Antibody substitutions at the PRC barrel domain of RimM

The target is the PRC barrel domain of ribosome maturation factor RimM from Rhodococcus jostii.

Target sequence: PDEFYDHELEGLSVRLADGTEVGTVIEVLHSAAGELLSIRRAGDQSGELLVPFVAAIVTSVSVADGVALIDPPEGL

Starting antibody Fv, numbered sequentially along each chain: VH: EVQLVQSGAEVKKPGSSVKVSCKASGGNFRYFAISWVRQAPGQGLEWMGGIFVAFGLPNYAQKFQGRVTITADESTSTAYMELSSLRSEDTAVYYCARGYFYEFSLFLSWGQGTLVTVSS VL: NFMLTQPHSVSESPGKTVTISCTRSSGSTRPLDAYWYQQRPGSAPTTVIYRNNERPSGVPDRFSGSIDSSSNSASLTISGLKTEDEADYYCQSADVYHMEAVFGGGTKLTVL

The predicted pose of the binder on its target:
């Protein structure tokens, strides 16, 4: 479906285009609403963020660099 | 500031349907997750379902599956909840609440509530 | 699905500190991500804590939230209690696998 296995996405550093660290992918969730990346927030923050794995939001994925870039419309 | 303004109170007969609207102003409606939460008299809050506006993808609590329909109209920045086959126990105040698609359970803004009374 | 259990009521005197607990049922191993809402009589809920310990703008810093992973619970702490804090308080968390928001049963706070 998305040309990535779950294990390839798990552990990626999630960043904004300007390099700002958002967090780390801890799980790929497969729900009725589609595929979501569960992200542990950077720093000592608790909780998780759920980001739809769609091109409009996740703008690039580099397994080799260990990075996924996101472009959220409002700040995280 | 995001504000949510809901449609007015309704009185309905058992077996009928009700459709409640929730108009958003401020922010970017496209990126909201809009949830519907009801509260029967003297009771707690009960989540009914929600919608990721940009994707048009609703999700419903198991209890309401088959009776509730949640939609959103980006052109008017309005979300809707329709509950069918009404019963007296559906008498409640219905709230809409807004979060973001990446945190659907976050309710930062709440509508004023819409009282729906179901009586024979 | 899991359940969230809160005490039905708590009370404390003005100026004192109260803690309201919210325990998630056993069997869930996901990190707890708790949200807290205040509801005064006749009013819509308002958000006082999100993401376990964050306060929206305008919420006084005497409101704080915490998580105890070992007991699988969250707490809302209100220090320097004021009579205006008398309200119902609900905790809430996501059931991510079912994409549902789950509310606790609510706690009535009385400020004597």
């Amino acid at each position: 479906p998305d040309e990535f296995y779950d294990h390839e996405l798990e552990g990626l550093s999630v960043r904004l285009a300007d390099g700002t660290e958002v967090g780390t992918v801890i799980e790929v969730l497969h729900s009725a609403a589609g595929e979501l990346l569960s992200i542990r927030r950077a720093g000592d923050q608790s909780g998780e963020l759920l980001v739809p794995f769609v091109a409009a939001i996740v703008t690039s994925v580099s397994v080799a660099d260990g990075v996924a870039l996101i472009d959220p419309p409002e700040g995280l | 500031e995001v504000q949510l303004v809901q449609s007015g109170a309704e009185v309905k007969k058992p077996g009928s349907s009700v459709k409640v609207s929730c108009k958003a102003s401020g922010g970017n409606f496209r990126y909201f997750a809009i949830s519907w939460v009801r509260q029967a008299p003297g009771q707690g809050l009960e989540w009914m379902g929600g919608i990721f506006v940009a994707f048009g993808l609703p999700n419903y609590a198991q209890k309401f599956q088959g009776r509730v329909t949640i939609t959103a109209d980006e052109s008017t920045s309005t979300a809707y909840m329709e509950l069918s086959s009404l019963r007296s126990e559906d008498t409640a105040v219905y709230y809409c609440a807004r979060g973001y698609f990446y945190e659907f359970s976050l309710f930062l803004s709440w509508g004023q509530g819409t009282l729906v009374t179901v009586s024979s | 699905n899991f359940m969230l259990t809160q005490p039905h009521s708590v009370s404390e005197s003005p100026g004192k500190t109260v803690t309201i607990s919210c325990t998630r049922s056993s069997g869930s191993t996901r990190p707890l991500d708790a949200y807290w809402y205040q509801q005064r009589p006749g009013s819509a809920p308002t958000t006082v804590i999100y993401r376990n310990n964050e306060r929206p703008s305008g919420v006084p810093d005497r409101f704080s939230g915490s998580i105890d992973s070992s007991s699988n619970s969250a707490s809302l702490t209100i220090s320097g209690l004021k009579t205006e804090d008398e309200a119902d308080y609900y905790c809430q968390s996501a059931d991510v696998y079912h994409m549902e928001a789950v509310f606790g049963g609510g706690t009535k706070l009385t400020v004597l």

All structures and binding changes described here are computed predictions, and none has been checked by experiment.

Trial 1 combines VH N28E and VL V96H. The backbone of VH Asn28 hydrogen-bonds to target Glu74, while VL Val96, in CDR-L3, rests against target Leu29 and Leu50. The variant is predicted to bind more weakly, leaving the starting design as the incumbent. Its placement on the target is too uncertain for contacts to explain the loss.

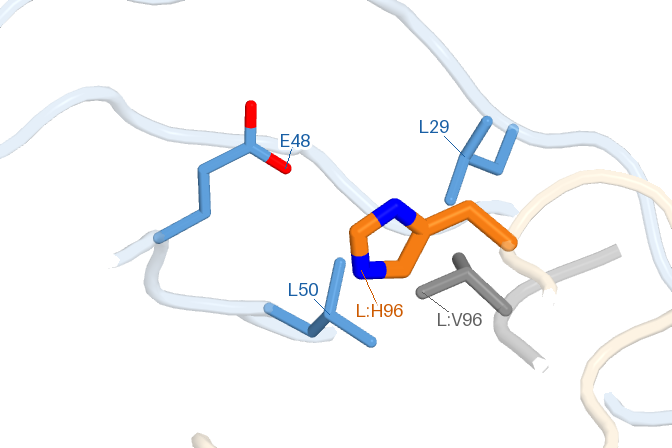
VL V96H beside target Leu29, Glu48 and Leu50, with the old side chain gray, the new one orange and target residues blue. The close-ups each come from a single predicted structure, whose polar contacts are dashed; the text follows the consensus of the predictions, so the two can differ.

Trial 2 makes VL P31E in CDR-L1, where the proline has no consistent target contact. Predicted binding is about the same, and the incumbent stays. The glutamate also finds no regular partner, which may be why the added charge matters little.

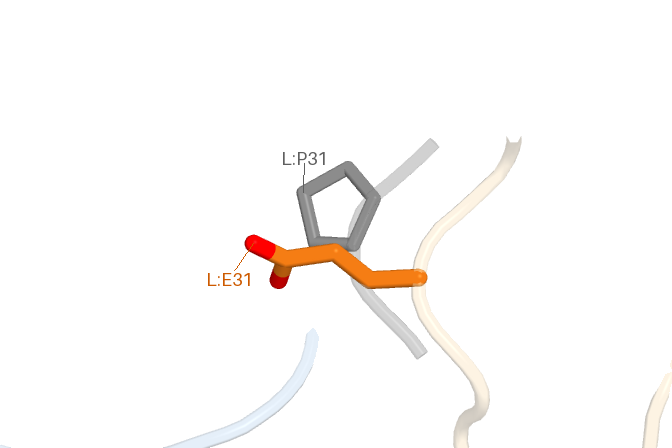
VL P31E, with no target residue near enough to be drawn.

Trial 3 pairs VH F101V with VL R51W. In CDR-H3, VH Phe101 covers target Pro52, Ile57 and Pro73; in CDR-L2, VL Arg51 lies against the similarly charged target Arg41. The pair is predicted to bind about as tightly and is set aside. Valine retains only target Pro52, and tryptophan meets target Arg41. Relief of repulsion might offset the lost packing.

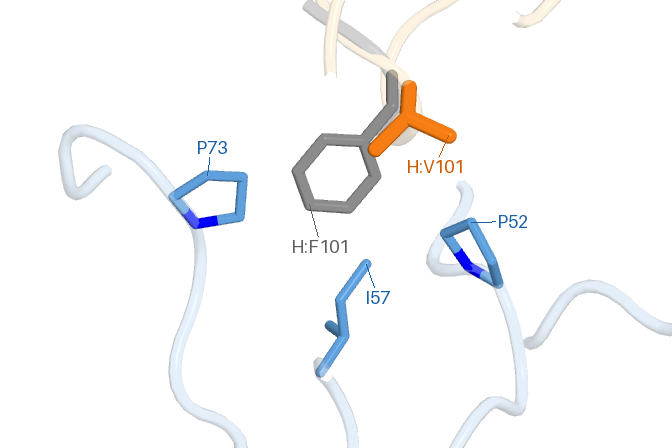
VH F101V beside target Pro52, Ile57 and Pro73.

Trial 4, VH F104Y, adds a hydroxyl to a CDR-H3 ring that rests on target Leu50. Predicted binding hardly changes, so phenylalanine remains. Tyrosine only grazes the leucine, but VH Tyr100 exchanges packing against target Glu74 for contacts with target Gly75 and Leu76, perhaps compensating.

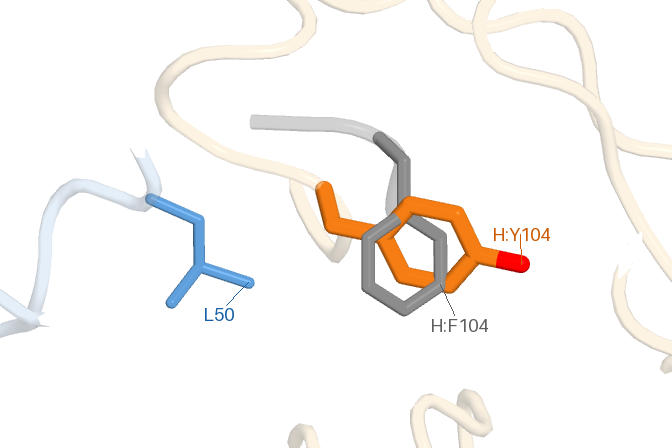
VH F104Y beside target Leu50.

Trial 5 introduces VH F55Y and VL H98K. VH Phe55, in CDR-H2, touches target Pro52, Val54 and Ile57, whereas VL His98 has no regular partner. With binding predicted to be similar, neither is kept. Tyrosine hydrogen-bonds to the target backbone at Ala33 and Glu35 but leaves target Ile57, plausibly an even trade. The lysine stays unengaged.

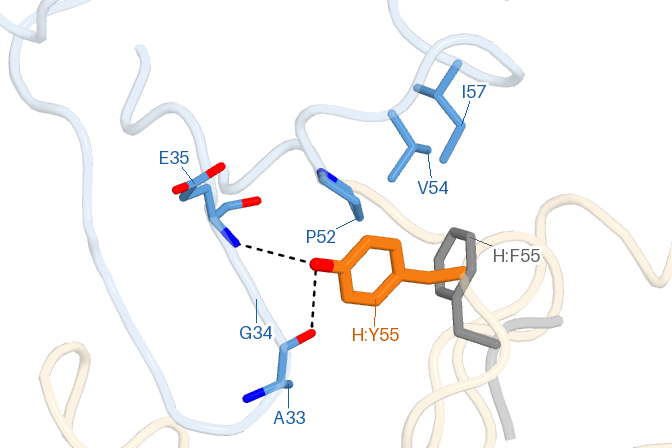
VH F55Y among target Ala33, Gly34, Glu35, Pro52, Val54 and Ile57.

Trial 6 combines VH F104I, at the contact with target Leu50, and VL Y97S, replacing a tyrosine that hydrogen-bonds to target Glu27 and leans on target Leu29. This variant is predicted to bind slightly more tightly and becomes the incumbent. Isoleucine preserves the leucine contact, while serine only brushes the tyrosine's partners. An aliphatic side chain may suit target Leu50, but neither substitution can be credited separately.

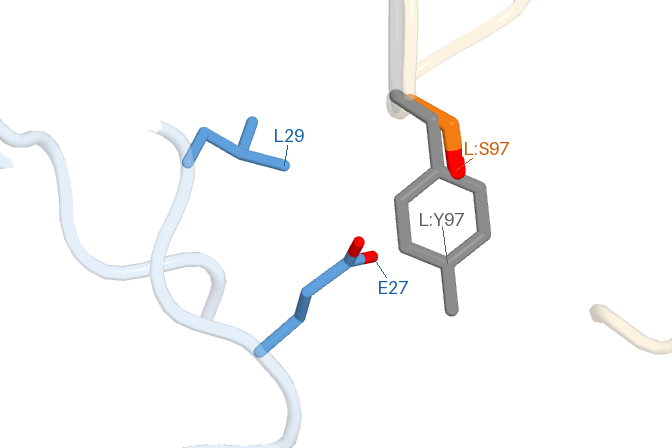
VL Y97S near target Glu27 and Leu29, with the old binder superimposed on the new pose.

Trial 7 makes VL D33S and VL V96H. In the incumbent, VL Asp33 hydrogen-bonds to the backbone of target Gly47, and VL Val96 touches target Glu48. The result is predicted to bind more weakly and is dropped. Both new residues hydrogen-bond to target Glu48, serine through that residue's backbone, and the antibody shifts position. Both variants carrying VL His96 fare worse, suggesting a poor fit for the larger, polar ring, though it is never tested alone.

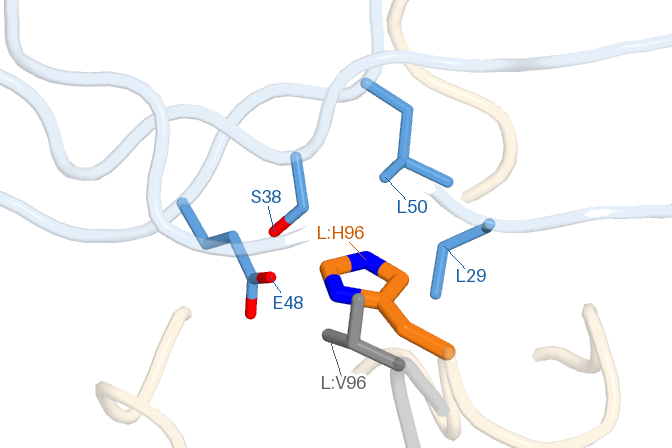
VL V96H among target Leu29, Ser38, Glu48 and Leu50.

Trial 8 joins VL R51Q to VL S97Y. The arginine touches target Ser46 near target Arg41, and the serine skims target Glu27 and Leu29. Predicted binding is essentially level, and the incumbent stands. Glutamine settles against target Arg41, and tyrosine recovers its earlier contacts. Losses elsewhere, including that of VH Tyr102 against target Leu76, may cancel these gains.

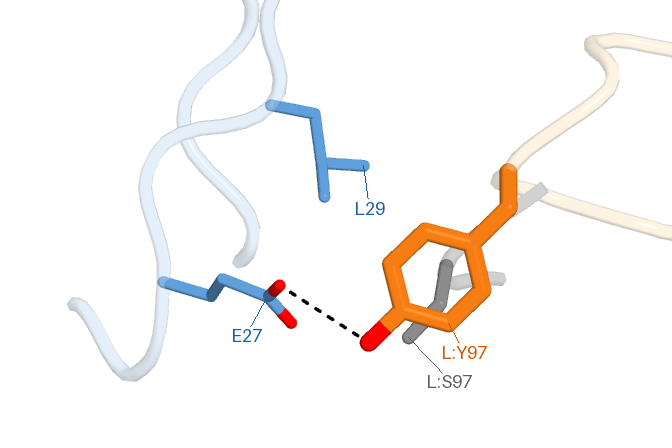
VL S97Y beside target Glu27 and Leu29.

Trial 9 combines VL P31E, at the unengaged proline, with VL M99I, where methionine touches target Leu29 and Ser31. Together they are predicted to bind slightly more tightly, and both carry forward. Glutamate now forms a salt bridge with target Arg40, while isoleucine retains target Leu29. Either the charge pair or the less flexible hydrophobic side chain could contribute.

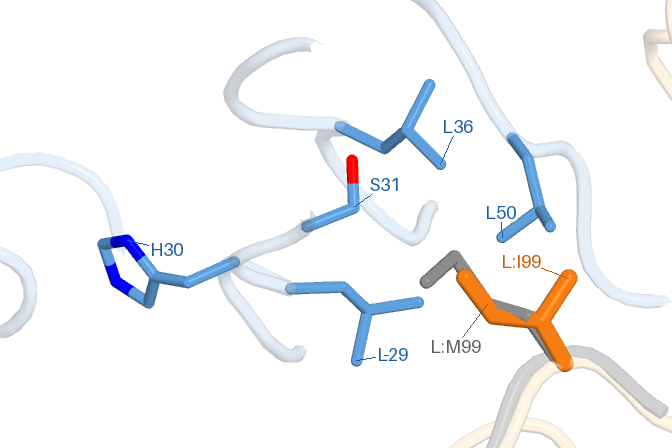
VL M99I among target Leu29, His30, Ser31, Leu36 and Leu50.

Trial 10 replaces two rings through VH Y31S and VH F52M. The CDR-H1 tyrosine lies on target Pro73, and the CDR-H2 phenylalanine scarcely reaches target Leu36. Predicted to bind more tightly, this variant takes over as incumbent. Serine makes only glancing contact, but methionine packs against target Leu36 and Pro52. Its flexible chain may follow this nonpolar surface better, although the gain belongs to the pair.

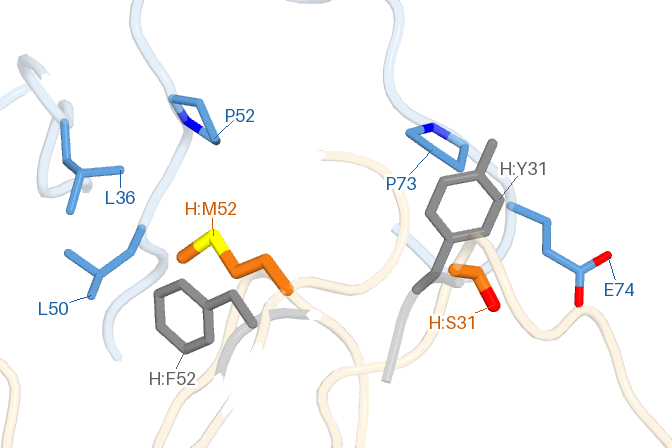
VH F52M and VH Y31S with target Leu36, Leu50, Pro52, Pro73 and Glu74.

Trial 11 makes VL R30N and VL R51Y. VL Arg30, in CDR-L1, forms salt bridges with target Glu27 and Glu48 and a hydrogen bond with target Ser38. VL Arg51 rests on target Ser46 and Gly47. The variant is predicted to bind far more weakly and is discarded. Tyrosine keeps that packing and hydrogen-bonds to target Arg41, but asparagine offers only a hydrogen bond to target Glu48. The lost salt bridges are a likely cost.

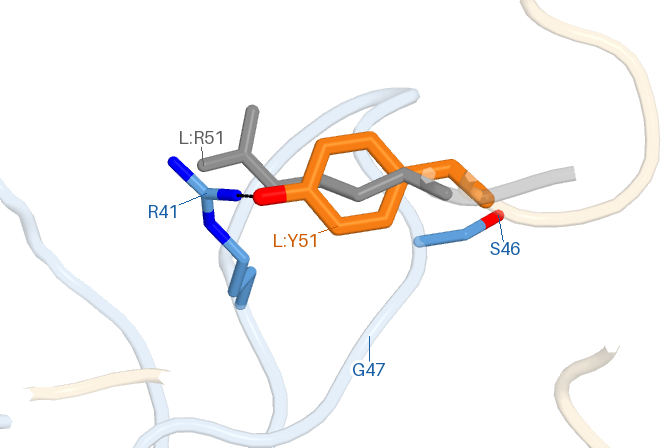
VL R51Y beside target Arg41, Ser46 and Gly47.

Trial 12 is the reversion VL E31P, at a glutamate that now only grazes target Arg40. It is predicted to bind about equally well, so glutamate stays. Proline makes no lasting contact. As in trial 2, the position seems tolerant, which points tentatively to VL M99I for the gain in trial 9.

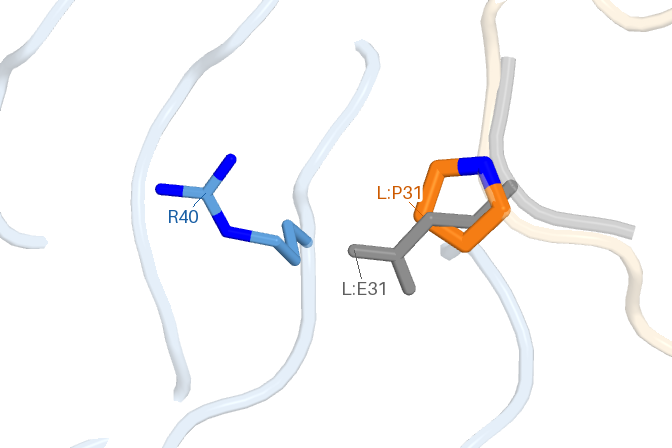
VL E31P beside target Arg40.

Trial 13 repeats VL E31P and adds VL R30G, removing the side chain that bridges target Glu27 and Glu48. This combination is predicted to bind more weakly, and the incumbent holds. Glycine finds no stable partner, while proline touches target Arg40. Because the reversion alone is neutral, losing the arginine probably explains the decline.

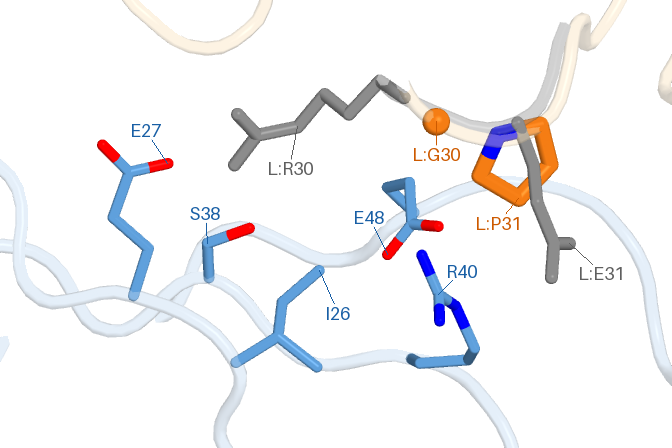
VL R30G and VL E31P with target Ile26, Glu27, Ser38, Arg40 and Glu48.

Trial 14 pairs VH I104M, at target Leu50, with VL S97H, where serine lightly touches target Glu27 and Leu29. Little change in binding is predicted, and neither is adopted. Methionine maintains the packing, and histidine hydrogen-bonds to target Glu27. That bond may do little more than replace one with water.

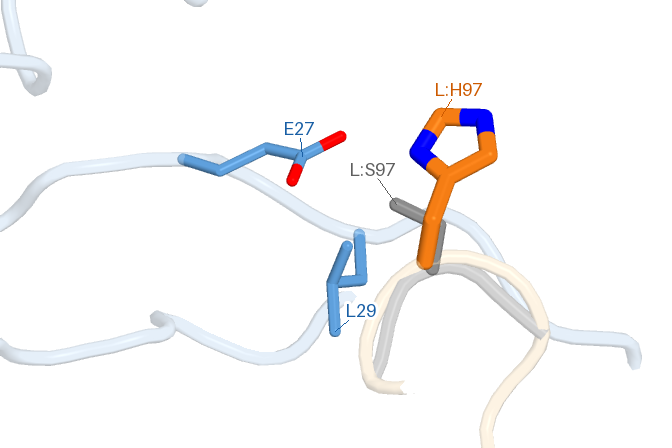
VL S97H beside target Glu27 and Leu29.

Trial 15 makes VL R30H and VL R51S, replacing the arginine paired with target Glu27 and Glu48 and the one near target Arg41. The variant is predicted to bind more weakly and is not retained. Histidine hydrogen-bonds to both glutamates, and the serine backbone bonds to target Ser46. A mostly neutral histidine apparently cannot replace a full positive charge, though the serine may share responsibility.

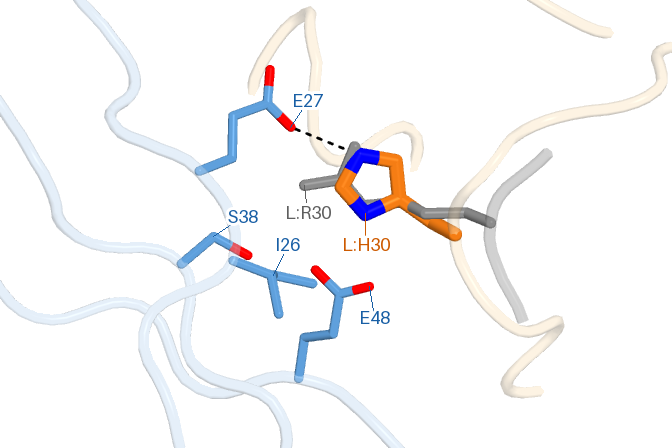
VL R30H among target Ile26, Glu27, Ser38 and Glu48.

Trial 16 makes VH F101L alone, replacing the ring on target Pro52, Ile57 and Pro73. It is predicted to bind far more tightly and becomes the incumbent. Leucine packs against target Glu74 instead, and that glutamate gains a salt bridge from VH Arg30 and a hydrogen bond from VH Asn28. VH Tyr102 meanwhile lets go of target Gly75. Leucine may allow this target loop to settle against CDR-H1. Smaller size alone seems insufficient, since valine brings no gain in trial 3, albeit in a different background.

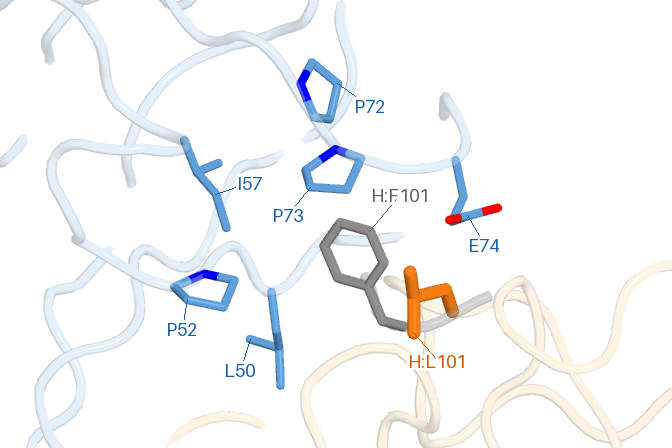
VH F101L among target Leu50, Pro52, Ile57, Pro72, Pro73 and Glu74.

The trial 16 design is the best overall and is predicted to bind far more tightly than the start. It carries Y31S, F52M, F101L and F104I in VH, and P31E, Y97S and M99I in VL.

Final sequence: VH: EVQLVQSGAEVKKPGSSVKVSCKASGGNFRSFAISWVRQAPGQGLEWMGGIMVAFGLPNYAQKFQGRVTITADESTSTAYMELSSLRSEDTAVYYCARGYLYEISLFLSWGQGTLVTVSS VL: NFMLTQPHSVSESPGKTVTISCTRSSGSTRELDAYWYQQRPGSAPTTVIYRNNERPSGVPDRFSGSIDSSSNSASLTISGLKTEDEADYYCQSADVSHIEAVFGGGTKLTVL

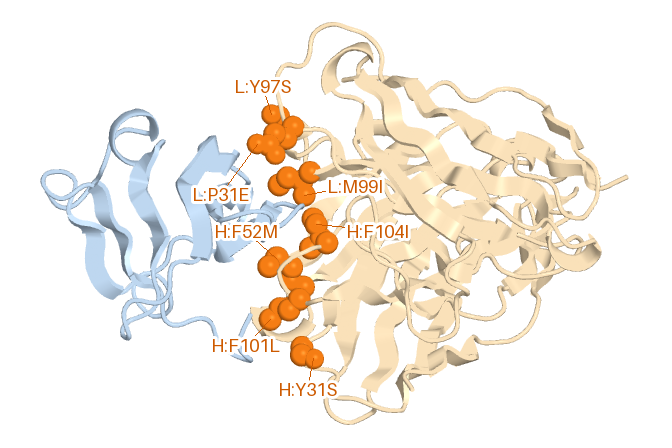
The whole final complex, with the target pale blue, the binder pale orange and side chains that differ from the start as orange spheres.

The predictions favor a nonpolar center flanked by matched charges. VH Tyr102, never varied, pairs backbone to backbone with the target strand at Leu50 and packs among target Leu49, Val51, Pro72 and Leu76. VH Phe55 covers target Pro52, Ile57 and Pro73. Around them, aliphatic side chains fare well, most clearly VH Leu101 and, on evidence from paired substitutions, VH Met52, VH Ile104 and VL Ile99. At the flanks, the models favor VL Arg30 between target Glu27 and Glu48, and place VH Arg30 against target Glu74.

The predictions argue against removing the charge of VL Arg30 and, less firmly, against histidine in place of VL Val96. VL positions 31 and 97 appear tolerant. Neither an extra hydrogen bond nor removal of the like charge near target Arg41 is enough to ensure tighter predicted binding.